The target was a carboxymuconolactone decarboxylase-like domain-containing protein from Pseudomonadota.

Target sequence: MTTLPAIRLKPLVWHPHLPPVELAEATDRQLQAMRVTPSAKKVSPYVRTLAHDPDSYVARTELFNAIMYVRDGLPRADRELGALAASTVNGCRYCAVVHARQHANLSQSDHVVSALMLDRPDALSSRDRAIYEFGQALSVTPSRAGPDHIAALKANGLSDIEIIDLIHAIAIFGWANRLMHPLGHSEPAISTREKP

Starting minibinder sequence: QINIKDPEFLEEQKDYLEELLEMAEDAGNEENAETVQKLINKIEMFLDNNAMGFKVYEEDVEETLKKIYKIAKKVLSQ

Folding the sequences together gives this model.
Amino acid sequence: MTTLPAIRLKPLVWHPHLPPVELAEATDRQLQAMRVTPSAKKVSPYVRTLAHDPDSYVARTELFNAIMYVRDGLPRADRELGALAASTVNGCRYCAVVHARQHANLSQSDHVVSALMLDRPDALSSRDRAIYEFGQALSVTPSRAGPDHIAALKANGLSDIEIIDLIHAIAIFGWANRLMHPLGHSEPAISTREKP
Amino acid sequence: QINIKDPEFLEEQKDYLEELLEMAEDAGNEENAETVQKLINKIEMFLDNNAMGFKVYEEDVEETLKKIYKIAKKVLSQ
Repeated sequence: MTTLPAIRLKPLVWHPHLPPVELAEATDRQLQAMRVTPSAKKVSPYVRTLAHDPDSYVARTELFNAIMYVRDGLPRADRELGALAASTVNGCRYCAVVHARQHANLSQSDHVVSALMLDRPDALSSRDRAIYEFGQALSVTPSRAGPDHIAALKANGLSDIEIIDLIHAIAIFGWANRLMHPLGHSEPAISTREKP
Repeated sequence: QINIKDPEFLEEQKDYLEELLEMAEDAGNEENAETVQKLINKIEMFLDNNAMGFKVYEEDVEETLKKIYKIAKKVLSQ
């Protein structure tokens, strides 16, 4: 019995609207913040754009590591699903593609991404749907997250600490999406035969 | 010394894996093709993290490189 076709998303390319820091002209503080040498050849334009303010970039990196890359608590795949929900609501296509691809790799499954791309949230497990719907509800302004969302997360086995982890993952991408979205645009990985 | 987390190095690994994928598909070896595709996806995950300025753990890259070495031997001898 076949449920869904597998969909694998391709990476997007992000292009800045503001001139990014050029490594040959970067200050010592900017190089330190980006953790690169002047001879580095491929530092992303997003990182180089954020490096215009190296102090905020350092603080951002520390916070992202604490929220998204701790080994304890909510599994990373669930945090990425929350981040995907936030990115979708906030209209950051580049971020949504990144988080979808991270989720597919961490879960070793294309099922969740395929269900979402095919507009089949009914094909999600109860747990994945609870996480995704909570991420959507929390991300709208004003937030529509409420007691029923928390109850659904608990019914699907998330502890109070894991729910707090999920809230942080969703919230930090509310900030990150708004930082990235106005600073540039994504270019789809589409053939030249598709009209502009 | 090579910095295995550098995007240029990781993109070279991806290019190599894409060649292995073509060989496995041409041979009709679906098991090898699936293994190679999973490794391509893993390299792309590291590249996505680099592009966002997120952490890439060296030990995760090292583990992936070992798997690339192993699958390359199987594909080249199939």

All structures and changes in binding described here were computed, and none was measured.

## Variant 1: positions 11 and 45

Mutating the binder's Glu11 to Phe and Met45 to Asn gave a variant that ranked worse than the starting design. Met45, on helix 2, had rested against the target's Gln102 and Asn105. The shorter Asn hydrogen-bonded to both but lost the packing against Gln102, while Phe11 made no lasting contact. That packing may have been worth more than the new bonds, although neither mutation was tested alone.

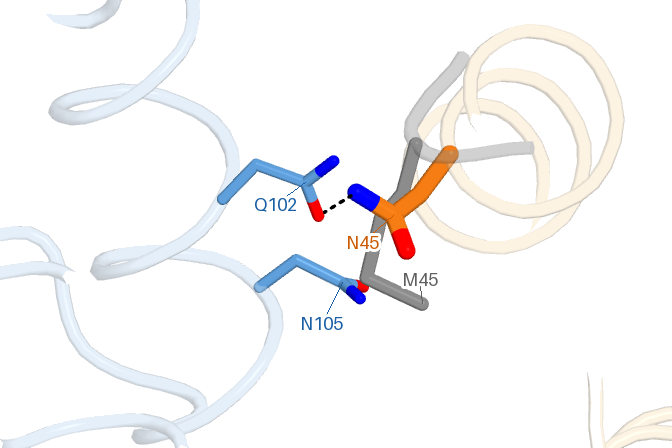
Met45 to Asn, with the old side chain in gray, the new one in orange and the target's Gln102 and Asn105 in blue. Each close-up shows one of several predicted models, with close polar atoms joined by dashes; the text follows the consensus of the predictions, so the two can differ.

## Variant 2: position 50

Asn50 to Leu left predicted binding about the same and was not kept. Asn50 had only grazed the target's Ser44 and Val47. Leu also brushed Val36, Thr37 and Pro38 of the target, apparently too lightly for its hydrophobic surface to matter.

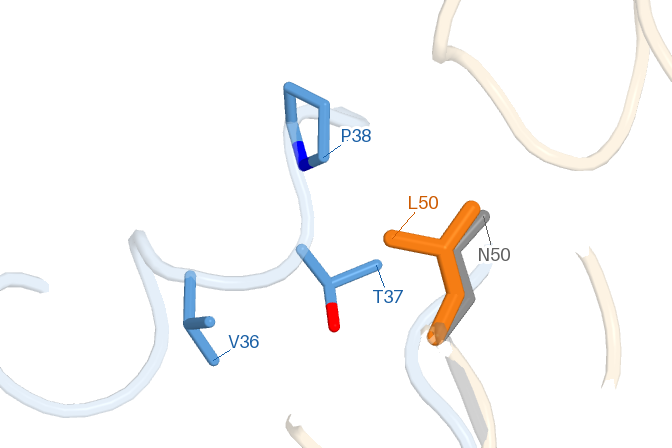
Asn50 to Leu, near the target's Val36, Thr37 and Pro38.

## Variant 3: position 49

Asn49 to Gln was predicted to boost binding, and this variant became the parent sequence. Asn49 had hydrogen-bonded to the target's Gln102. Gln lay against that residue and bonded to the target's Arg76 instead, suggesting that one extra methylene let the amide reach a better partner. The binder's Tyr57 and Asp60 also picked up contacts with the target's Arg71.

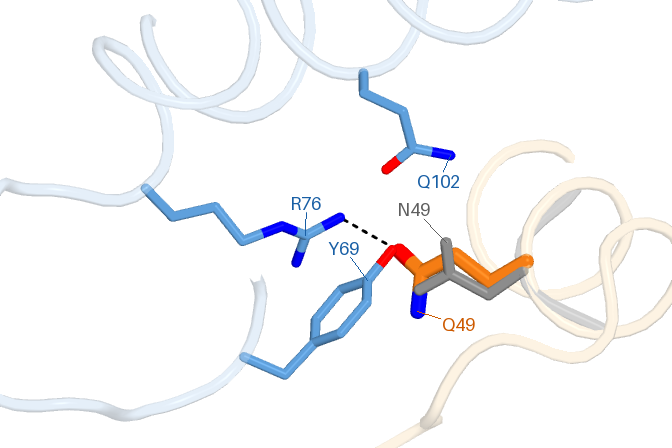
Asn49 to Gln, with the target's Tyr69, Arg76 and Gln102.

## Variant 4: position 1

With Gln1 to Asp, the design ranked level with the parent sequence, which was retained. The binder's N-terminal residue had scarcely reached the target's Ser39, and the new carboxylate found no steady partner.

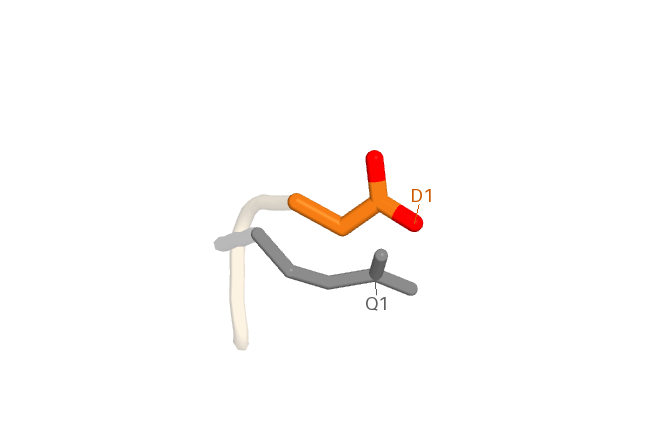
Gln1 to Asp, with no target residue close enough to draw.

## Variant 5: position 21

Leu21 to Arg made no appreciable difference to the prediction and was dropped. Leu21, on helix 1, had only skimmed the target's Arg193, so little was given up when Arg made no stable contact.

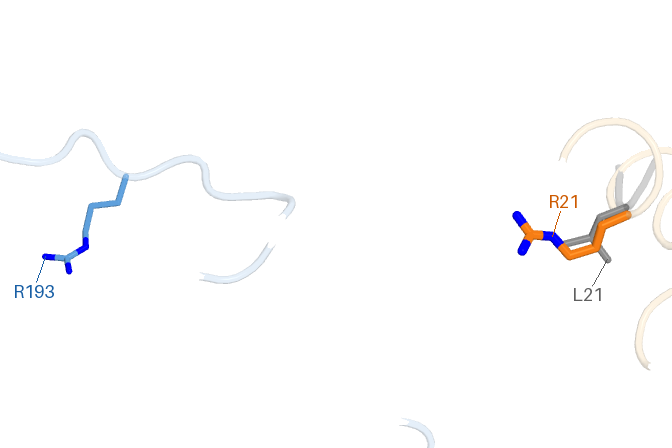
Leu21 to Arg, near the target's Arg193.

## Variant 6: positions 49 and 54

Gln49 to Tyr with Phe54 to His came out behind in the prediction. Tyr49 kept the hydrogen bond to the target's Arg76 and lay against its Tyr69 and Gln102. In the binder's loop after helix 2, His54 preserved Phe's packing with the target's Phe64, Tyr69 and Phe173 and added hydrogen bonds to Arg60 and Tyr69. The binder's Glu8 lost touch with the target's Lys41, but the contacts offered no clear explanation for the decline.

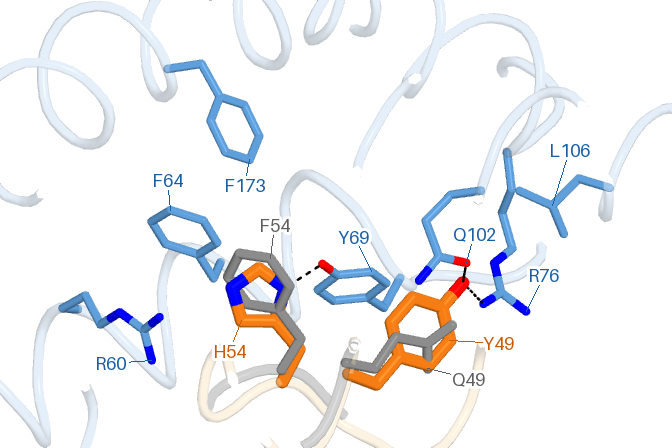
Gln49 to Tyr and Phe54 to His, among the target's Arg60, Phe64, Tyr69, Arg76 and Gln102.

## Variant 7: positions 54 and 58

Combining Phe54 to His with Glu58 to Pro produced a variant that ranked better, and both mutations entered the parent sequence. His54 sat against the target's Phe64 and Tyr69 and hydrogen-bonded to Arg60 and Tyr69, though the contact with Phe173 was gone. An imidazole plausibly suits this mixed aromatic and polar site better than a phenyl ring. Position 58 had no steady target contact before or after, but Pro could have stiffened the start of helix 3, so the credit could not be assigned to either mutation.

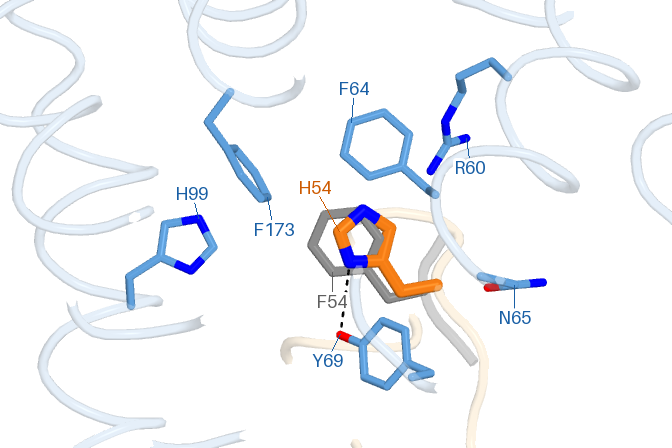
Phe54 to His, with the target's Arg60, Phe64, Tyr69 and Phe173.

## Variant 8: positions 42, 50, 55 and 60

A variant carrying Lys42 to Phe, Asn50 to Leu, Lys55 to Met and Asp60 to Glu was predicted to bind more tightly, and all four were carried forward. Phe42 extended the packing on the target's Asn105 to Gln108, and the longer Glu60 moved its salt bridge from the target's Arg71 to Arg76. Met55 kept Lys's contacts with the target's Asn65 and Tyr69, while Leu50 remained peripheral. Removing two lysines may also have suited this arginine-rich surface, but no single mutation could be credited.

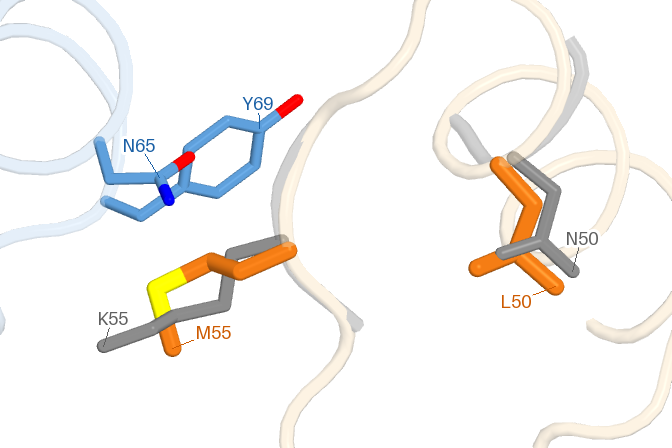
Lys55 to Met and Asn50 to Leu, with the target's Asn65 and Tyr69.

## Variant 9: position 25

Glu25 to Trp ranked about the same as the new parent sequence and was not adopted. A salt bridge to the target's Arg193 gave way to packing against its C-terminal Pro196. Either the exchange was even or this edge of the interface contributed little.

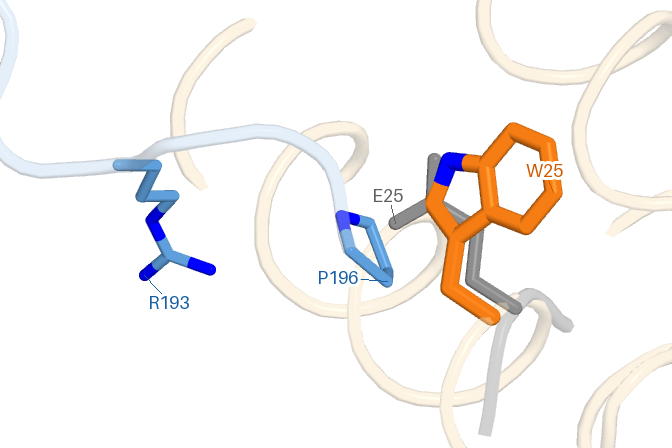
Glu25 to Trp, beside the target's Arg193 and Pro196.

## Variant 10: positions 48 and 53

Together, Asp48 to Ile and Gly53 to Glu were predicted to diminish binding greatly. Asp48 had formed a salt bridge with the target's Arg101 and leaned on Val98, whereas Ile made only glancing contacts. Gly53 had hydrogen-bonded through its backbone to the target's Arg60. Glu lost that bond and pressed against the target's Met34, Val47 and Tyr57, hydrogen-bonding to the last. The missing charge pair, a disturbed loop or both could have been responsible.

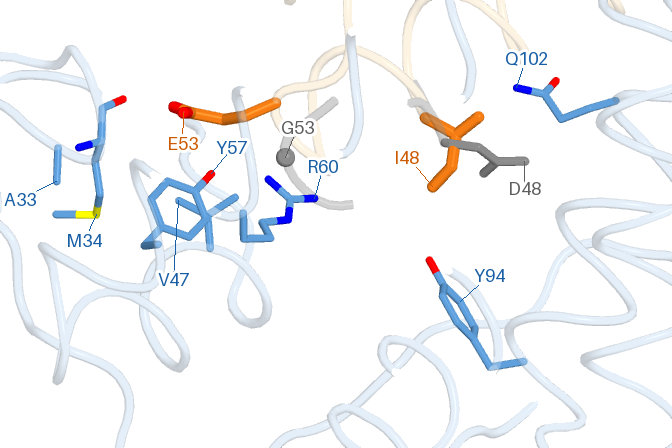
Asp48 to Ile and Gly53 to Glu, with the target's Met34, Val47, Tyr57, Arg60 and Tyr94.

## Variant 11: position 21

Predicted binding held steady with Leu21 to Gln, and the parent sequence stood. Leu21 by now rested against the target's Arg193, and Gln replaced that contact with a hydrogen bond. The salt bridge from the binder's Glu60 to the target's Arg76 also disappeared, without evident cost.

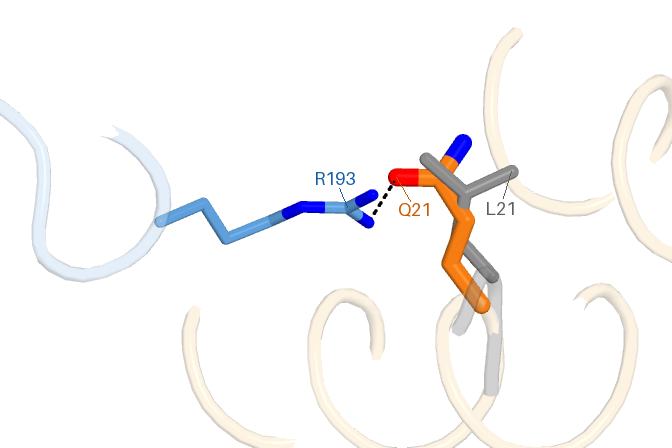
Leu21 to Gln, beside the target's Arg193.

## Variant 12: positions 53 and 57

Changing the binder's Gly53 to Glu and Tyr57 to Trp put the design far behind in the prediction. Glu53 lost the backbone bond to the target's Arg60 and took over the contacts that the binder's His54 had made with Phe64 and Tyr69. Trp57 still touched the target's Tyr69, but no longer bonded to its backbone or reached Arg71. A second large loss involving Glu53 suggested that this side chain fitted the loop poorly, although it was accompanied by another mutation both times.

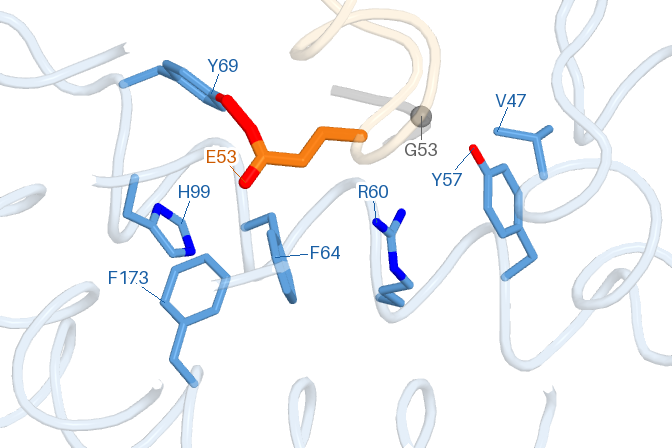
Gly53 to Glu, among the target's Arg60, Phe64, Tyr69 and Phe173.

## Variant 13: positions 54, 57, 59 and 60

The combination of His54 to Tyr, Tyr57 to Ala, Glu59 to Ala and Glu60 to Gly in the binder ranked far worse. Tyr54 lay among the target's Phe64, Tyr69 and Phe173 but lacked histidine's hydrogen bonds. Ala57 lost contact with the target's Tyr69 and Arg71, and removing the glutamates broke the salt bridges to Arg71 and Arg76. Aromatic packing apparently could not make up for so many polar losses, whose individual costs remained unknown.

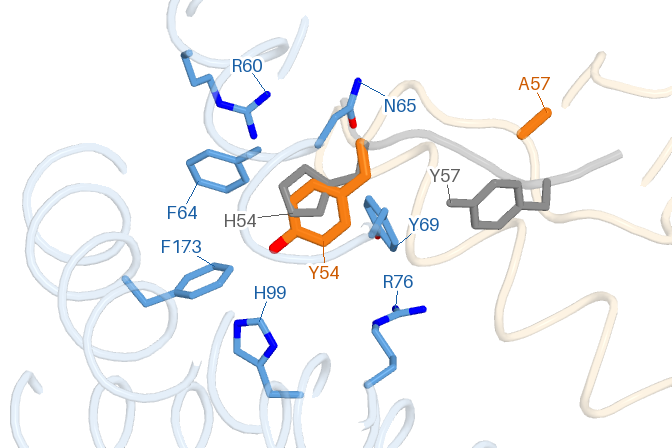
His54 to Tyr and Tyr57 to Ala, with the target's Arg60, Phe64, Tyr69 and Phe173.

## Variant 14: positions 51 and 60

With Ala51 to Leu and Glu60 to Gly, the design was predicted to bind much more weakly. Leu51 kept the backbone bond to the target's Ser44 and added packing there, while Gly60 gave up the salt bridge to Arg76. The binder's Asp48 also slipped off the target's Val98, and Met55 lost its backbone bond to the target's Asn65. Since variant 11 had tolerated losing the same salt bridge, crowding by Leu or a helix loosened by Gly may have mattered more.

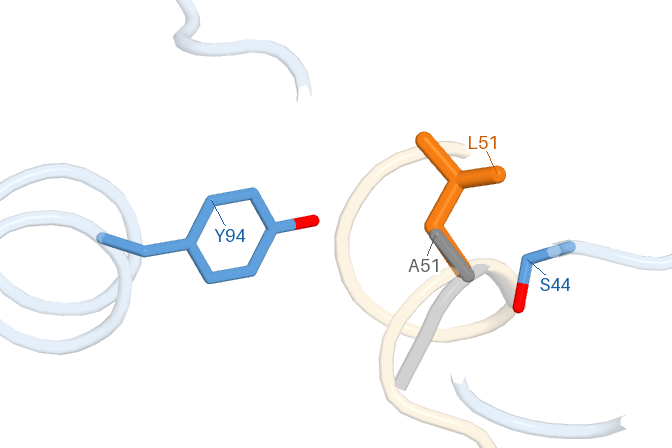
Ala51 to Leu, near the target's Ser44 and Tyr94.

## Variant 15: position 49

On its own, Gln49 to Tyr ranked far worse than the parent sequence. Both side chains hydrogen-bonded to the target's Arg76 and lay against its Tyr69 and Gln102, so the local contacts did not explain the drop. The binder's Met55 lost its backbone bond to the target's Asn65, perhaps because the bulky ring shifted the fit. The result made Tyr49 the likelier cause of the decline in variant 6.

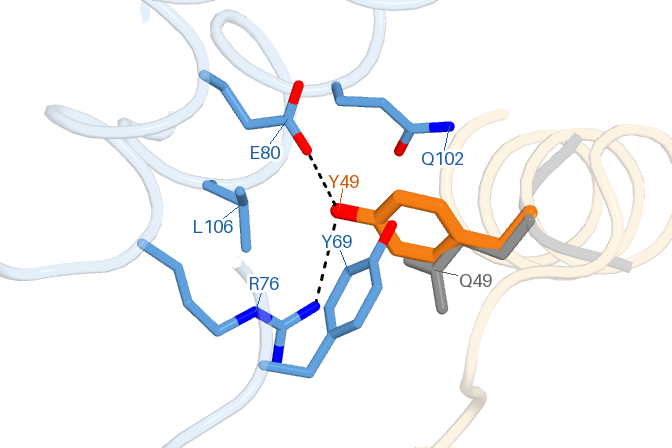
Gln49 to Tyr, with the target's Tyr69, Arg76, Glu80, Gln102 and Leu106.

## Variant 16: position 55

Met55 to Ile was neutral in the prediction, so Met stayed. Ile reproduced both the packing against the target's Asn65 and Tyr69 and the backbone bond to Asn65, suggesting that the exact side-chain shape mattered little.

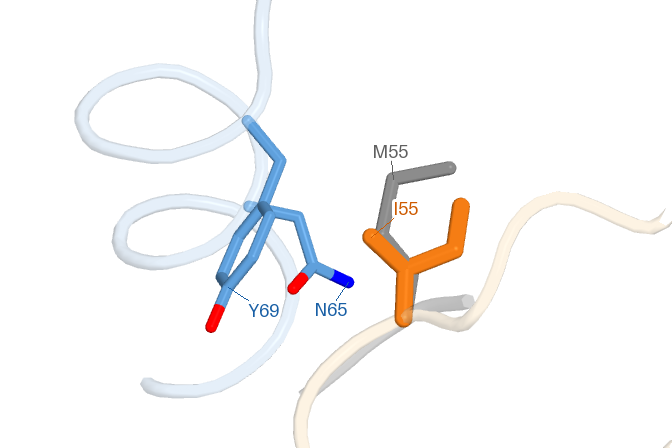
Met55 to Ile, beside the target's Asn65 and Tyr69.

## Variant 17: position 11

Glu11 to Gln left the ranking essentially unchanged and was not kept. Glu11 had made only faint contact with the target's Lys42, so neutralizing it broke no established salt bridge.

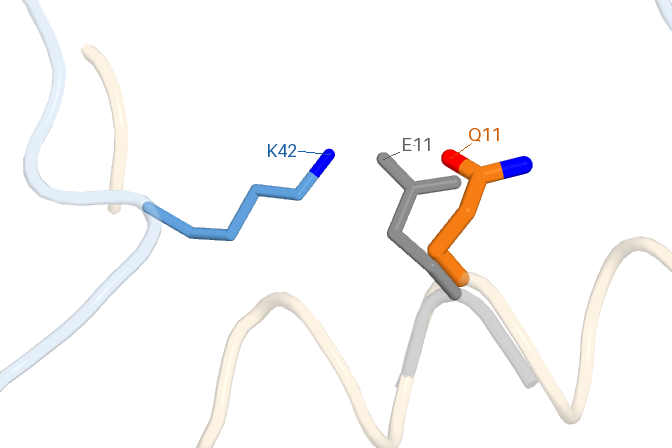
Glu11 to Gln, near the target's Lys42.

## The resulting design

The best design was variant 8, which ranked far better than the start and had a confidently predicted interface. It carried Lys42 to Phe, Asn49 to Gln, Asn50 to Leu, Phe54 to His, Lys55 to Met, Glu58 to Pro and Asp60 to Glu.

Final sequence: QINIKDPEFLEEQKDYLEELLEMAEDAGNEENAETVQKLINFIEMFLDQLAMGHMVYPEEVEETLKKIYKIAKKVLSQ

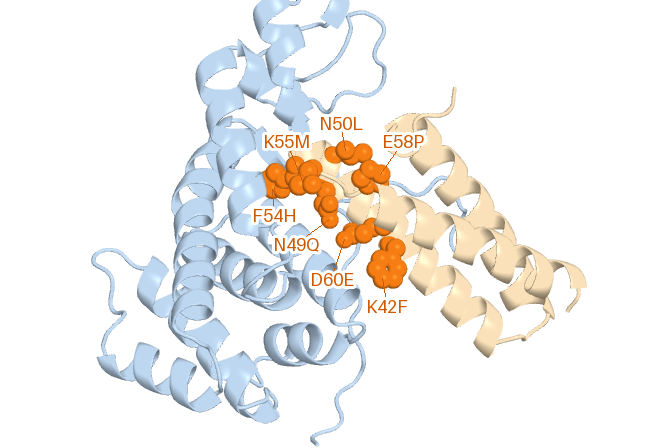
The final complex, with the target in pale blue, the binder in pale orange and side chains that differ from the start as orange spheres.

The predictions favored an interface carried by helix 2, the following loop and the start of helix 3. Along helix 2, the best design placed hydrophobic Phe42 and Met45 around the target's Asn105, and acidic Glu44 and Asp48 against its Arg101. The clearest preference was for Gln at position 49, which reached the target's Arg76 and outranked both the shorter Asn and the bulkier Tyr in single mutations.

Further along, where the evidence came mostly from combined mutations, the predictions favored Gly53 and a hydrogen-bonding His54 by the target's Arg60, Tyr57 against its Tyr69, and acids at 59 and 60 facing its Arg71 and Arg76. Binder position 55 accepted Met or Ile, and single mutations at 1, 11, 21, 25 and 50 made little difference. The predictions argued most directly against Tyr at 49, and more tentatively against Glu at 53, added bulk at 51 or 57, a short polar residue at 45, and removal of the acids facing the target's arginines.